The antibody Fv covered a mostly helical surface of RutC, the 3-aminoacrylate deaminase of Acinetobacter baylyi, where alanines, prolines and aromatic rings lay among acidic side chains.

Target sequence: MPKEIILPEGTPPPLAPYVPATKADNIVYVSGILPLDENNDVVHVGDAAAQTRHVLETIKHILSNAGGSLKDVTFNHIFLRDWADYPAINQVYAEYFPEERPARYCVQVGLVKPDALIEIASVAHV

Starting heavy and light chains: VH: QVQLVQSGAEVKKPGASVKVSCKASGYIFTIYYMHWVRQAPGQGLEWMGYIQLKRKFIKYNEKFKGKATMTSDTSASTAYMELSSLRSDDTAVYYCARQTFESFALAYWGQGTTVTVSS VL: DIVMTQSPSTLSASVGDRVTITCKASQSIGNFFAWYQQKPGKAPKLLISDLSNLQSGVPSRFSGSGSGTEFTLTISSLQPDDFATYFCQQPYIDNSTFGQGTKLEIK

A model of the two together, with the target as the first chain:
Amino acid sequence: MPKEIILPEGTPPPLAPYVPATKADNIVYVSGILPLDENNDVVHVGDAAAQTRHVLETIKHILSNAGGSLKDVTFNHIFLRDWADYPAINQVYAEYFPEERPARYCVQVGLVKPDALIEIASVAHV
Amino acid sequence: QVQLVQSGAEVKKPGASVKVSCKASGYIFTIYYMHWVRQAPGQGLEWMGYIQLKRKFIKYNEKFKGKATMTSDTSASTAYMELSSLRSDDTAVYYCARQTFESFALAYWGQGTTVTVSS
Amino acid sequence: DIVMTQSPSTLSASVGDRVTITCKASQSIGNFFAWYQQKPGKAPKLLISDLSNLQSGVPSRFSGSGSGTEFTLTISSLQPDDFATYFCQQPYIDNSTFGQGTKLEIK
Repeated sequence: MPKEIILPEGTPPPLAPYVPATKADNIVYVSGILPLDENNDVVHVGDAAAQTRHVLETIKHILSNAGGSLKDVTFNHIFLRDWADYPAINQVYAEYFPEERPARYCVQVGLVKPDALIEIASVAHV
Repeated sequence: QVQLVQSGAEVKKPGASVKVSCKASGYIFTIYYMHWVRQAPGQGLEWMGYIQLKRKFIKYNEKFKGKATMTSDTSASTAYMELSSLRSDDTAVYYCARQTFESFALAYWGQGTTVTVSS
Repeated sequence: DIVMTQSPSTLSASVGDRVTITCKASQSIGNFFAWYQQKPGKAPKLLISDLSNLQSGVPSRFSGSGSGTEFTLTISSLQPDDFATYFCQQPYIDNSTFGQGTKLEIK
């Protein structure tokens, strides 16, 4: 019932009022993750596949700090900027969720960082 | 109907360059990447890379970095591939191809452009 | 680079035969696996994407299967139109590779 804040060591200061994740009742809510480095700058500018890999590695790291892994993810919210990048995003995503795949949706949106092509928010049950 | 129509065959001498065009029709040009694939005579297929047509981001197969340059003209719905410093082993058929919506499997192909490099 | 090795290199068969072509990857790969048919002087034609997804207009006698490092294309009953060269592909986003091809000839 009580909310626990998940804050991996070395997490840069947030760009807005959020934390990397919260945990309650063995459910982890990972914030929307953008492809940012330790300085909150967008990485792999123009490269949707590399940005997706960075995002999923970040989610994996956050979950490890919550006692979980990507295998515990039950739902992924996928936000992409440009439908042309859907195959690139999908192929990388499949590497990280090869079996027992979570539920998901994927929609086209504007993102708060102009150079970000992808954002993913995950829900995990640990 | 999706069509990719490529420029005609080219015969070049070693050291020259060539620019192959690929005009797309029947779909929204920028909603897909454009890929380039080569096939040397009697050989298999080699993926050369792709261009993301809206922001013009390019990923090359490492083998072709420095040899190939991919560009596009969005207003003409045309992708281009230029080969520089041609050698006899650049002799091949060069295809443009468009992937499926879901993955980089190549659903539509141009008719191919034969480039022959001979001294 | 992921090397895709096809076997056999040449296959002789008769109309009505069941045919299997195998493609082996040098390392484990995902399910975005594709098969192409190419006739002389023509561009390749995508038959199967995403391991087993049959493309529109491709006859149901074609099927794909496999996992990990070994993948197969099966033609359940050969027709005259099926004599061609077949290529497999792993369409990996950063370095796509094709098999060397299998020529399917009339016996």

Every structure and binding verdict here came from prediction, not measurement. Numbering is sequential along each chain. Binder residues are marked heavy or light, and unmarked residues belong to the target.

Round 1 swapped heavy Phe101 to Trp and light Phe32 to Tyr. The first had rested against Trp83 and Tyr86, the second against Asn90, Gln91 and Ala94. In the model, this variant looked like neither a better nor a worse binder than the start, which remained the running best. Both new rings kept the same partners, suggesting room for slightly larger aromatics.

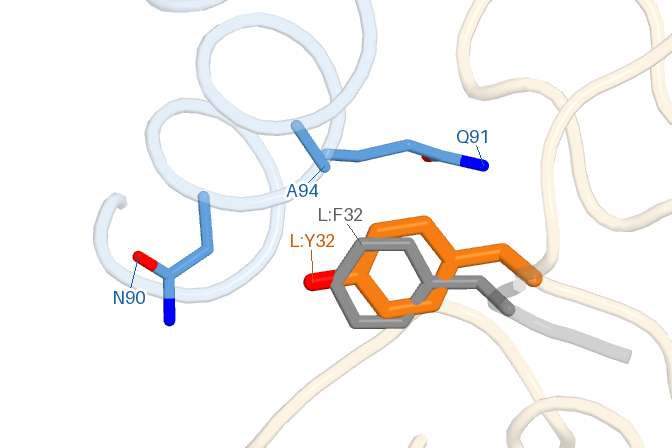
Light Phe32 to Tyr beside Asn90, Gln91 and Ala94, with the old side chain gray, the new one orange and target residues blue. Each close-up shows one of several predicted models, with close polar atoms joined by dashes; a bond that most other predictions lack is treated as absent in the text.

Round 2 changed heavy Gln52 to His and heavy Lys59 to Asn, which had respectively held a hydrogen bond to Asp82 and a salt bridge to Asp47. The computed binding call was no change, and neither was kept. Histidine preserved the hydrogen bond, while the salt bridge vanished, apparently at little cost.

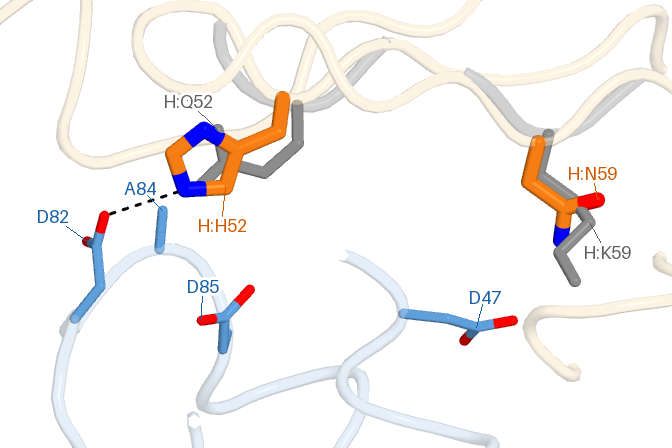
Heavy Gln52 to His and heavy Lys59 to Asn, with Asp47, Asp82, Ala84 and Asp85.

Round 3 combined heavy Ile31 to Ser, heavy Ser103 to Asn and light Ile93 to Ser. The first had grazed Trp83 and Ala84, the second Pro87 and Gln91, while the third had leaned on Ala49 and Ala88. The predicted effect on affinity was slightly beneficial, and all three were carried forward. The new side chains made only faint contacts, but heavy Lys54 formed a salt bridge with Asp82 as heavy Gln52 let go. That pairing may have outweighed the lost packing.

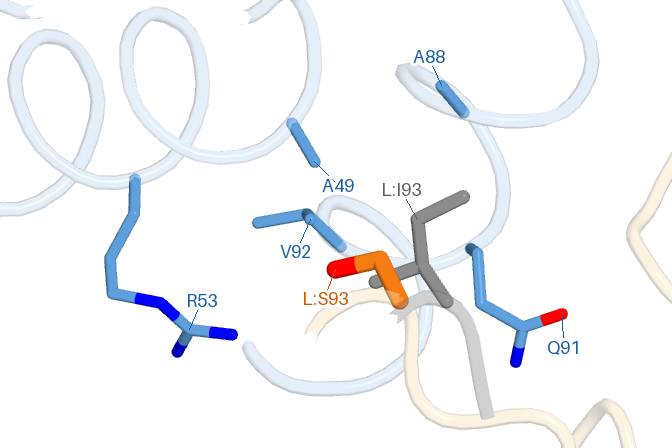
Light Ile93 to Ser near Ala49, Ala88, Gln91 and Val92.

Round 4 shortened heavy Gln99 to Asn where it had pressed against Pro87. This sequence was predicted to bind more tightly and became the running best. Asparagine only brushed Pro87, and heavy Phe101 recovered a contact with Trp83 lost in round 3. The shorter side chain probably let the loop settle more closely.

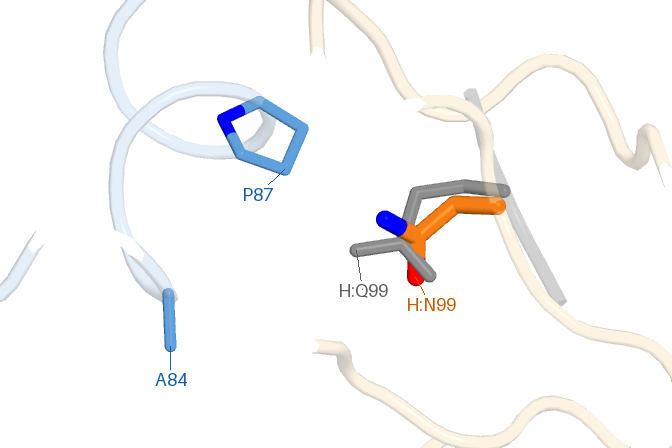
Heavy Gln99 to Asn beside Ala84 and Pro87.

Round 5 swapped heavy Ile58 to Pro at a position without lasting target contact. The modelled variant looked no better or worse than the running best and was set aside. Proline also stayed clear of the target, which may explain the indifference.

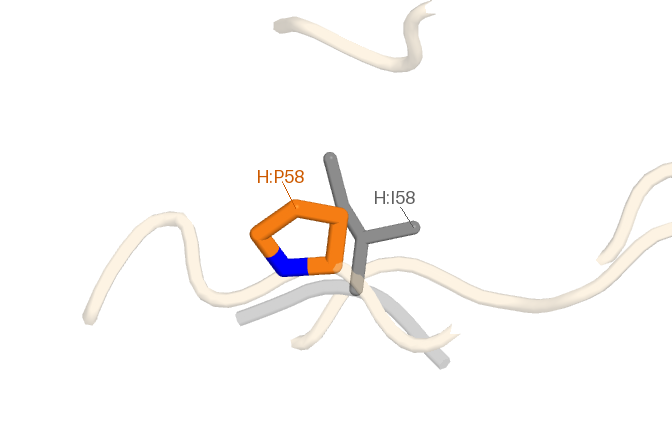
Heavy Ile58 to Pro, with no target residue near enough to draw.

Round 6 tried heavy Phe57 to Asn, heavy Ala105 to Asp and light Tyr92 to Asn. The phenylalanine had covered Gly46 and Asp47, the alanine had no steady partner, and the tyrosine had lain against Glu95. The predicted binding call was a loss, so the swaps were dropped. Light Asn92 hydrogen-bonded to Glu95, but heavy Asn57 left Gly46, and hydrogen bonds from heavy Tyr33 to Asp85 and heavy Arg55 to Gly46 disappeared. Removing the rings may have loosened the surrounding interface.

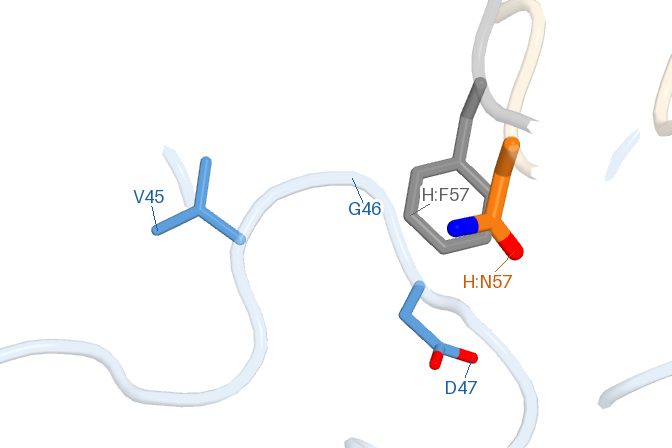
Heavy Phe57 to Asn beside Val45, Gly46 and Asp47.

Round 7 changed heavy Lys54 to Val, heavy Phe101 to Val and heavy Asn103 to Phe. These had respectively paired with Asp82, contacted Trp83 and Tyr86, and skimmed Pro87 and Gln91. The expected effect on affinity was detrimental, and the running best stood. Heavy Phe103 settled onto Asn90 and Gln91, but light Phe32 lost them. That exchange probably could not repay the missing Asp82 salt bridge and Trp83 contact.

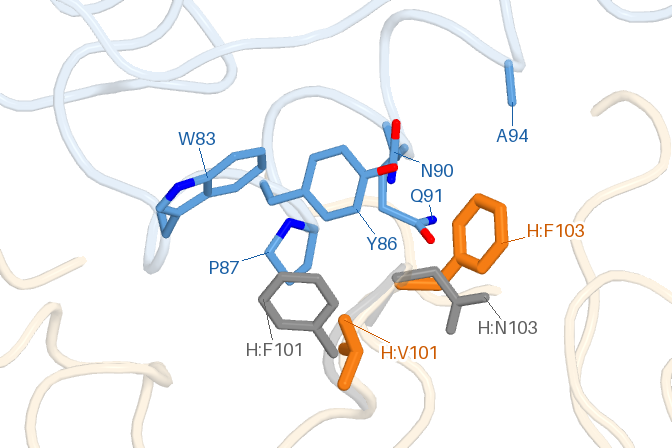
Heavy Phe101 to Val and heavy Asn103 to Phe, with Trp83, Tyr86, Asn90 and Gln91.

Round 8 swapped heavy Arg55 to Tyr. The arginine had bridged to Asp85, hydrogen-bonded to the Gly46 backbone and touched Leu117. The sequence was predicted to bind with unchanged tightness and was not adopted. Tyrosine retained only Leu117, though new packing on Gln91 by heavy Asn103 and light Tyr92 may have compensated.

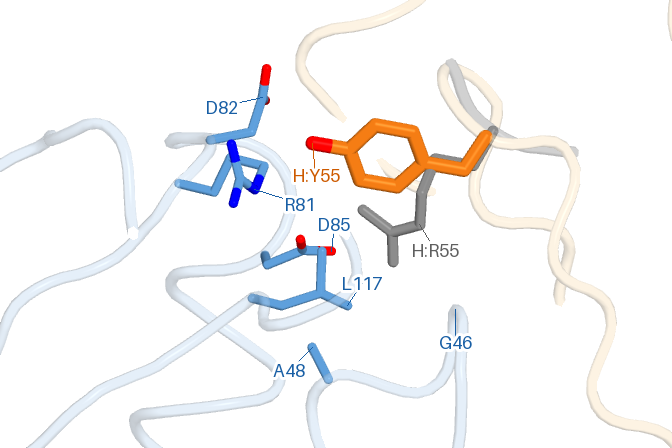
Heavy Arg55 to Tyr among Gly46, Asp85 and Leu117.

Round 9 combined heavy Tyr50 to Val, heavy Lys54 to Arg and heavy Asn99 to Phe. The tyrosine had grazed Asp47, the lysine had paired with Asp82, and the asparagine had brushed Pro87. The modelled variant looked like a far worse binder than the running best and was discarded. It could not be placed reliably on the target, so contacts offered no explanation. Crowding at heavy position 99 would fit round 4, but that swap was not isolated.

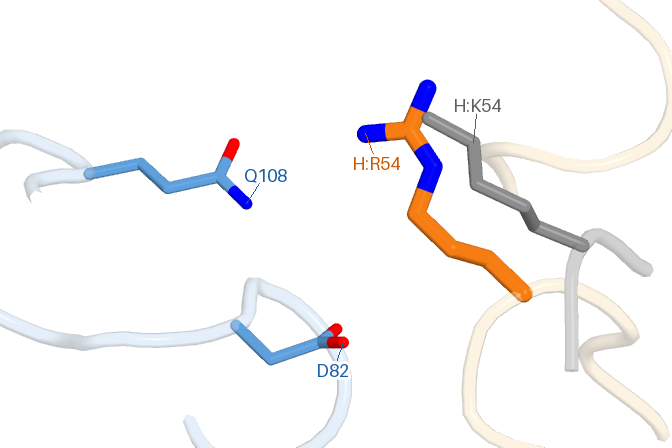
Heavy Lys54 to Arg with Asp82 and Gln108, the old binder laid onto the new pose.

Round 10 made the swaps light Pro91 to Leu, light Tyr92 to Phe and light Asp94 to Glu. The old residues had respectively skimmed Gln91, rested on Glu95 and formed a salt bridge with Arg53. The computed binding call was a slight gain, and all were kept. Light Phe92 still met Glu95, while light Glu94 sat near the like-charged Asp47. The backbones of light Leu91 and light Ser93 hydrogen-bonded to Gln91 in place of heavy Phe104, so a better-seated light loop was a plausible cause.

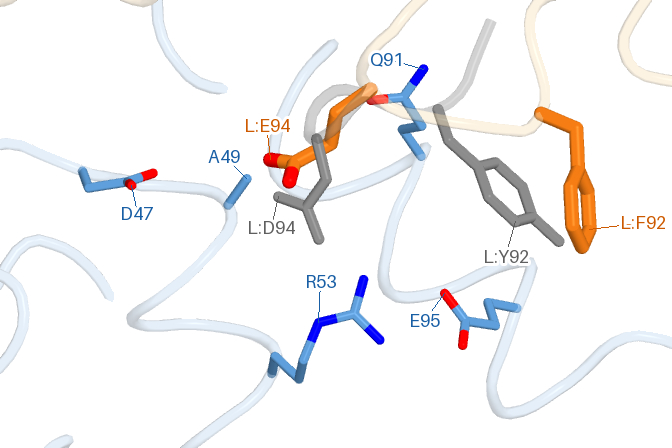
Light Asp94 to Glu and light Tyr92 to Phe, with Asp47, Arg53, Gln91 and Glu95.

Round 11 changed heavy Phe101 to Met and heavy Phe104 to Tyr. The first ring had contacted Trp83 and Tyr86, the second Pro87, Ala88 and Gln91. The predicted effect on affinity was detrimental, and neither was retained. Tyrosine kept its predecessor's contacts, whereas methionine merely grazed Tyr86 and Pro87, making lost aromatic packing the likelier cause.

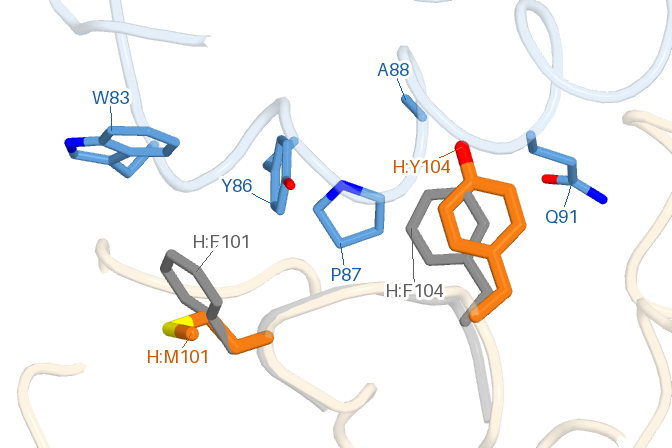
Heavy Phe101 to Met and heavy Phe104 to Tyr, with Trp83, Tyr86, Pro87, Ala88 and Gln91.

Round 12 tried heavy Lys56 to Gly, light Asn31 to Glu and light Phe32 to Met. Only the phenylalanine had a steady partner, Ala94. The sequence was predicted to bind slightly more tightly and became the running best. Light Met32 reached both Gln91 and Ala94, and light Glu31 approached Arg101. Flexible packing and complementary charge may each have helped.

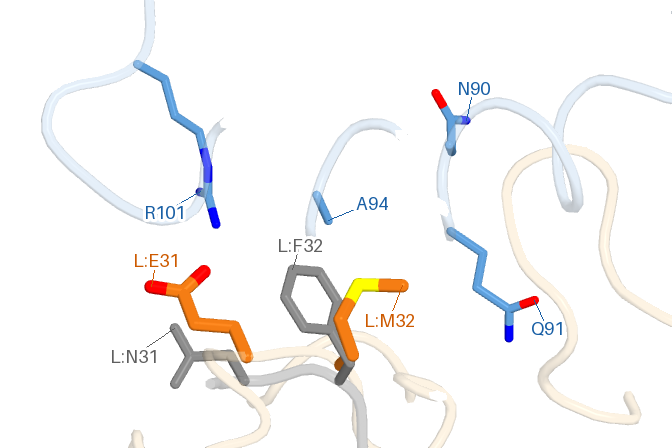
Light Phe32 to Met and light Asn31 to Glu, with Asn90, Gln91, Ala94 and Arg101.

Round 13 swapped light Ile29 to Val and light Gly30 to Val, neither previously in steady contact. The modelled variant looked like a slightly better binder than the running best and replaced it. Light Val29 stayed off the target, but light Val30 met Pro98, probably adding a small hydrophobic patch at the rim.

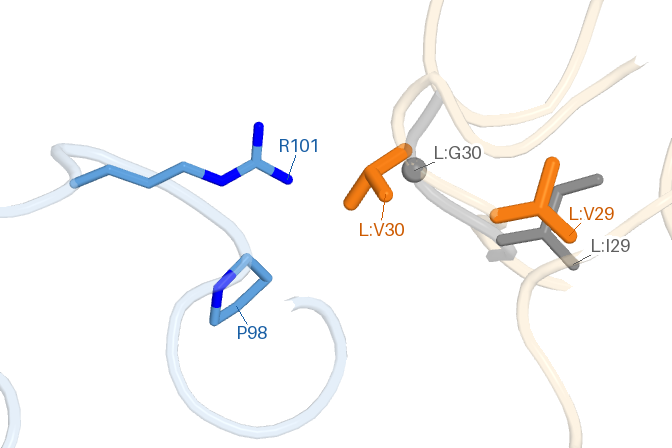
Light Ile29 to Val and light Gly30 to Val, with Pro98 and Arg101.

Round 14 combined heavy Asn103 to Ser, light Met32 to Gln and light Leu91 to Pro. These had respectively brushed Pro87, covered Gln91 and Ala94, and made a backbone hydrogen bond to Gln91. The predicted binding call was a loss, and none was kept. Proline preserved that bond, and glutamine bonded to the Asn90 backbone but left Ala94. Light Val30 also lost Pro98, so the new polar contact may not have covered the cost in nonpolar packing.

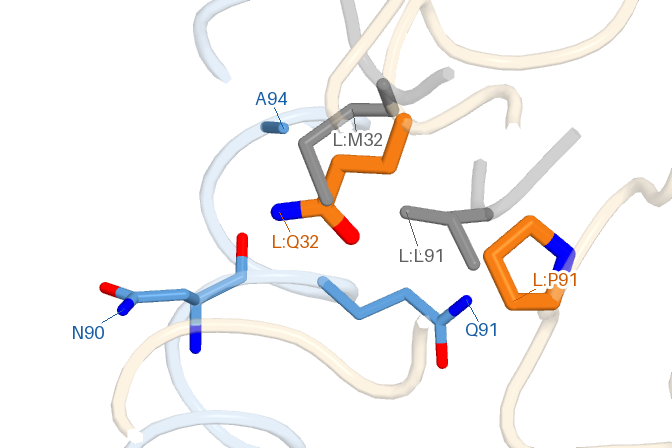
Light Met32 to Gln and light Leu91 to Pro, with Asn90, Gln91 and Ala94.

Round 15 changed heavy Ile28 to Thr, light Phe33 to Leu and light Leu91 to Val. Only the last had engaged the target, through its backbone bond to Gln91. No effect on affinity was expected, and the running best stood. Valine kept the bond, which seemed to depend little on the side chain.

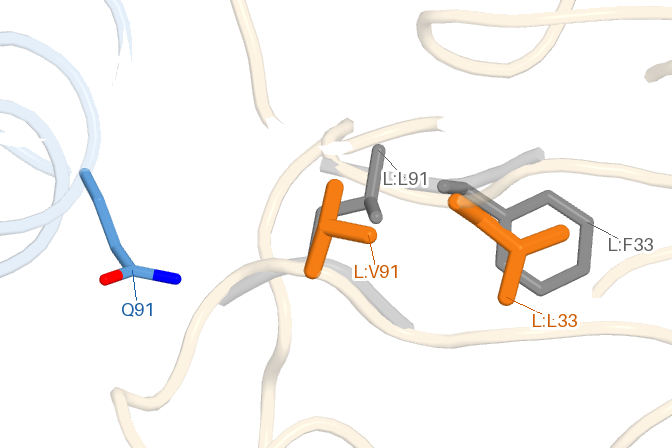
Light Leu91 to Val and light Phe33 to Leu, with Gln91.

Round 16 swapped heavy Lys54 to His and heavy Phe57 to Lys. The old lysine had bridged to Asp82, and the ring had covered Gly46 and Asp47. The sequence was predicted to bind more loosely and was dropped. Histidine touched Asp82 and Ala84 without a salt bridge, while heavy Lys57 bonded to the Val45 backbone instead of pairing with Asp47. Losing either the bridge or the ring could have been responsible.

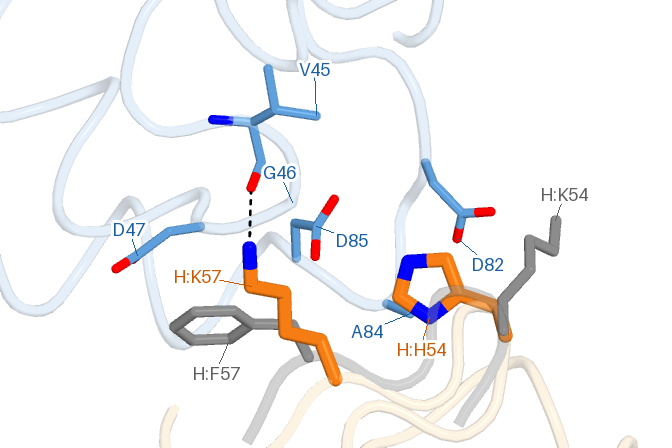
Heavy Lys54 to His and heavy Phe57 to Lys, with Val45, Gly46, Asp47, Asp82 and Ala84.

Round 17 tried heavy Leu53 to Pro, heavy Asn103 to Ser and light Ser93 to Gly. The first had no steady partner, the second had skimmed Pro87, and the third had bonded to Gln91 through its backbone. The modelled variant looked neither better nor worse than the running best and was set aside. Both contacts survived, suggesting that these side chains contributed little.

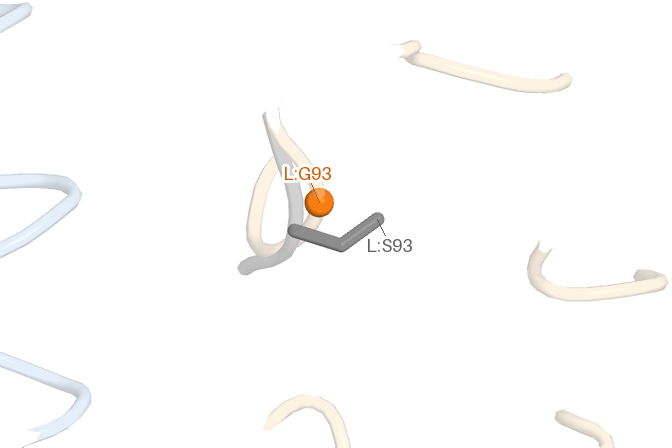
Light Ser93 to Gly, with no target residue near enough to draw.

Round 18 shortened light Glu31 to Asp, at a position by then salt-bridged to Arg101. The computed binding call was no change, so glutamate stayed. Aspartate made the same bridge, implying that either length could reach.

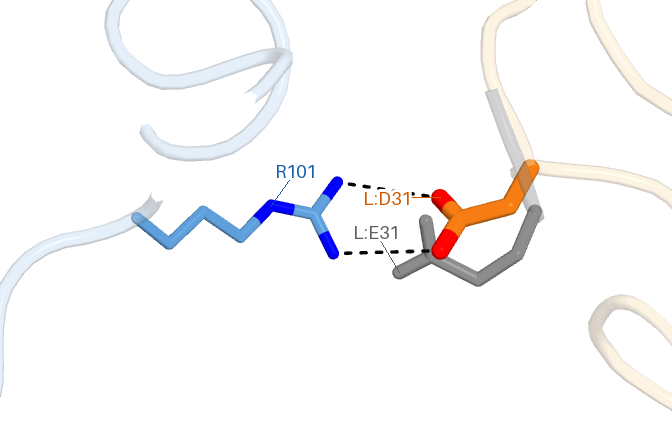
Light Glu31 to Asp beside Arg101.

The best design overall emerged from round 13, carried the swaps of rounds 3, 4, 10, 12 and 13, and was predicted to bind far better than the start, with a confidently modelled interface.

Final heavy and light chains: VH: QVQLVQSGAEVKKPGASVKVSCKASGYIFTSYYMHWVRQAPGQGLEWMGYIQLKRGFIKYNEKFKGKATMTSDTSASTAYMELSSLRSDDTAVYYCARNTFENFALAYWGQGTTVTVSS VL: DIVMTQSPSTLSASVGDRVTITCKASQSVVEMFAWYQQKPGKAPKLLISDLSNLQSGVPSRFSGSGSGTEFTLTISSLQPDDFATYFCQQLFSENSTFGQGTKLEIK

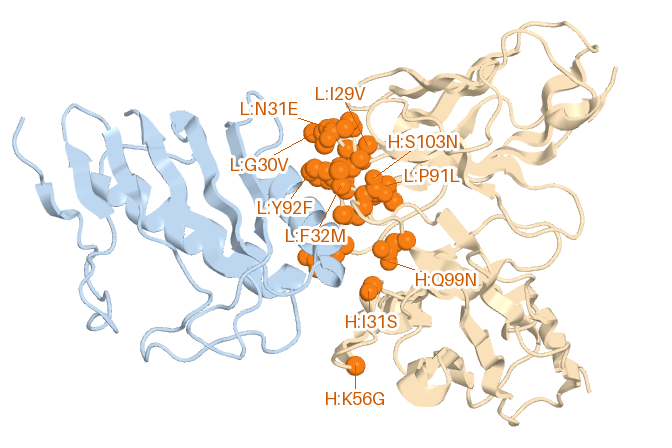
The final complex, with the target pale blue, the binder pale orange and side chains that differ from the start as orange spheres.

The predictions favored an aromatic core: heavy Phe101 against Trp83 and Tyr86, heavy Phe104 over Pro87, Ala88 and Gln91, and heavy Phe57 on Gly46 and Asp47. Heavy Tyr33, never varied, covered Ala84, Asp85 and Ala88. Around these, opposite charges paired heavy Lys54 with Asp82, light Glu31 with Arg101 and, in the final model, light Glu94 with Arg53, although the bridges from heavy Arg55 and heavy Lys59 appeared dispensable. The light chain did best with nonpolar side chains at its positions 30 and 32 and with backbone bonds to Gln91 from its positions 91 and 93. The short asparagine at heavy position 99 was the only predicted gain traced to a single swap.

The predictions argued against removing the rings at heavy positions 57 and 101, replacing heavy Lys54, adding bulk at heavy position 99 or putting a polar amide at light position 32, though each of those warnings came from swaps made in combination.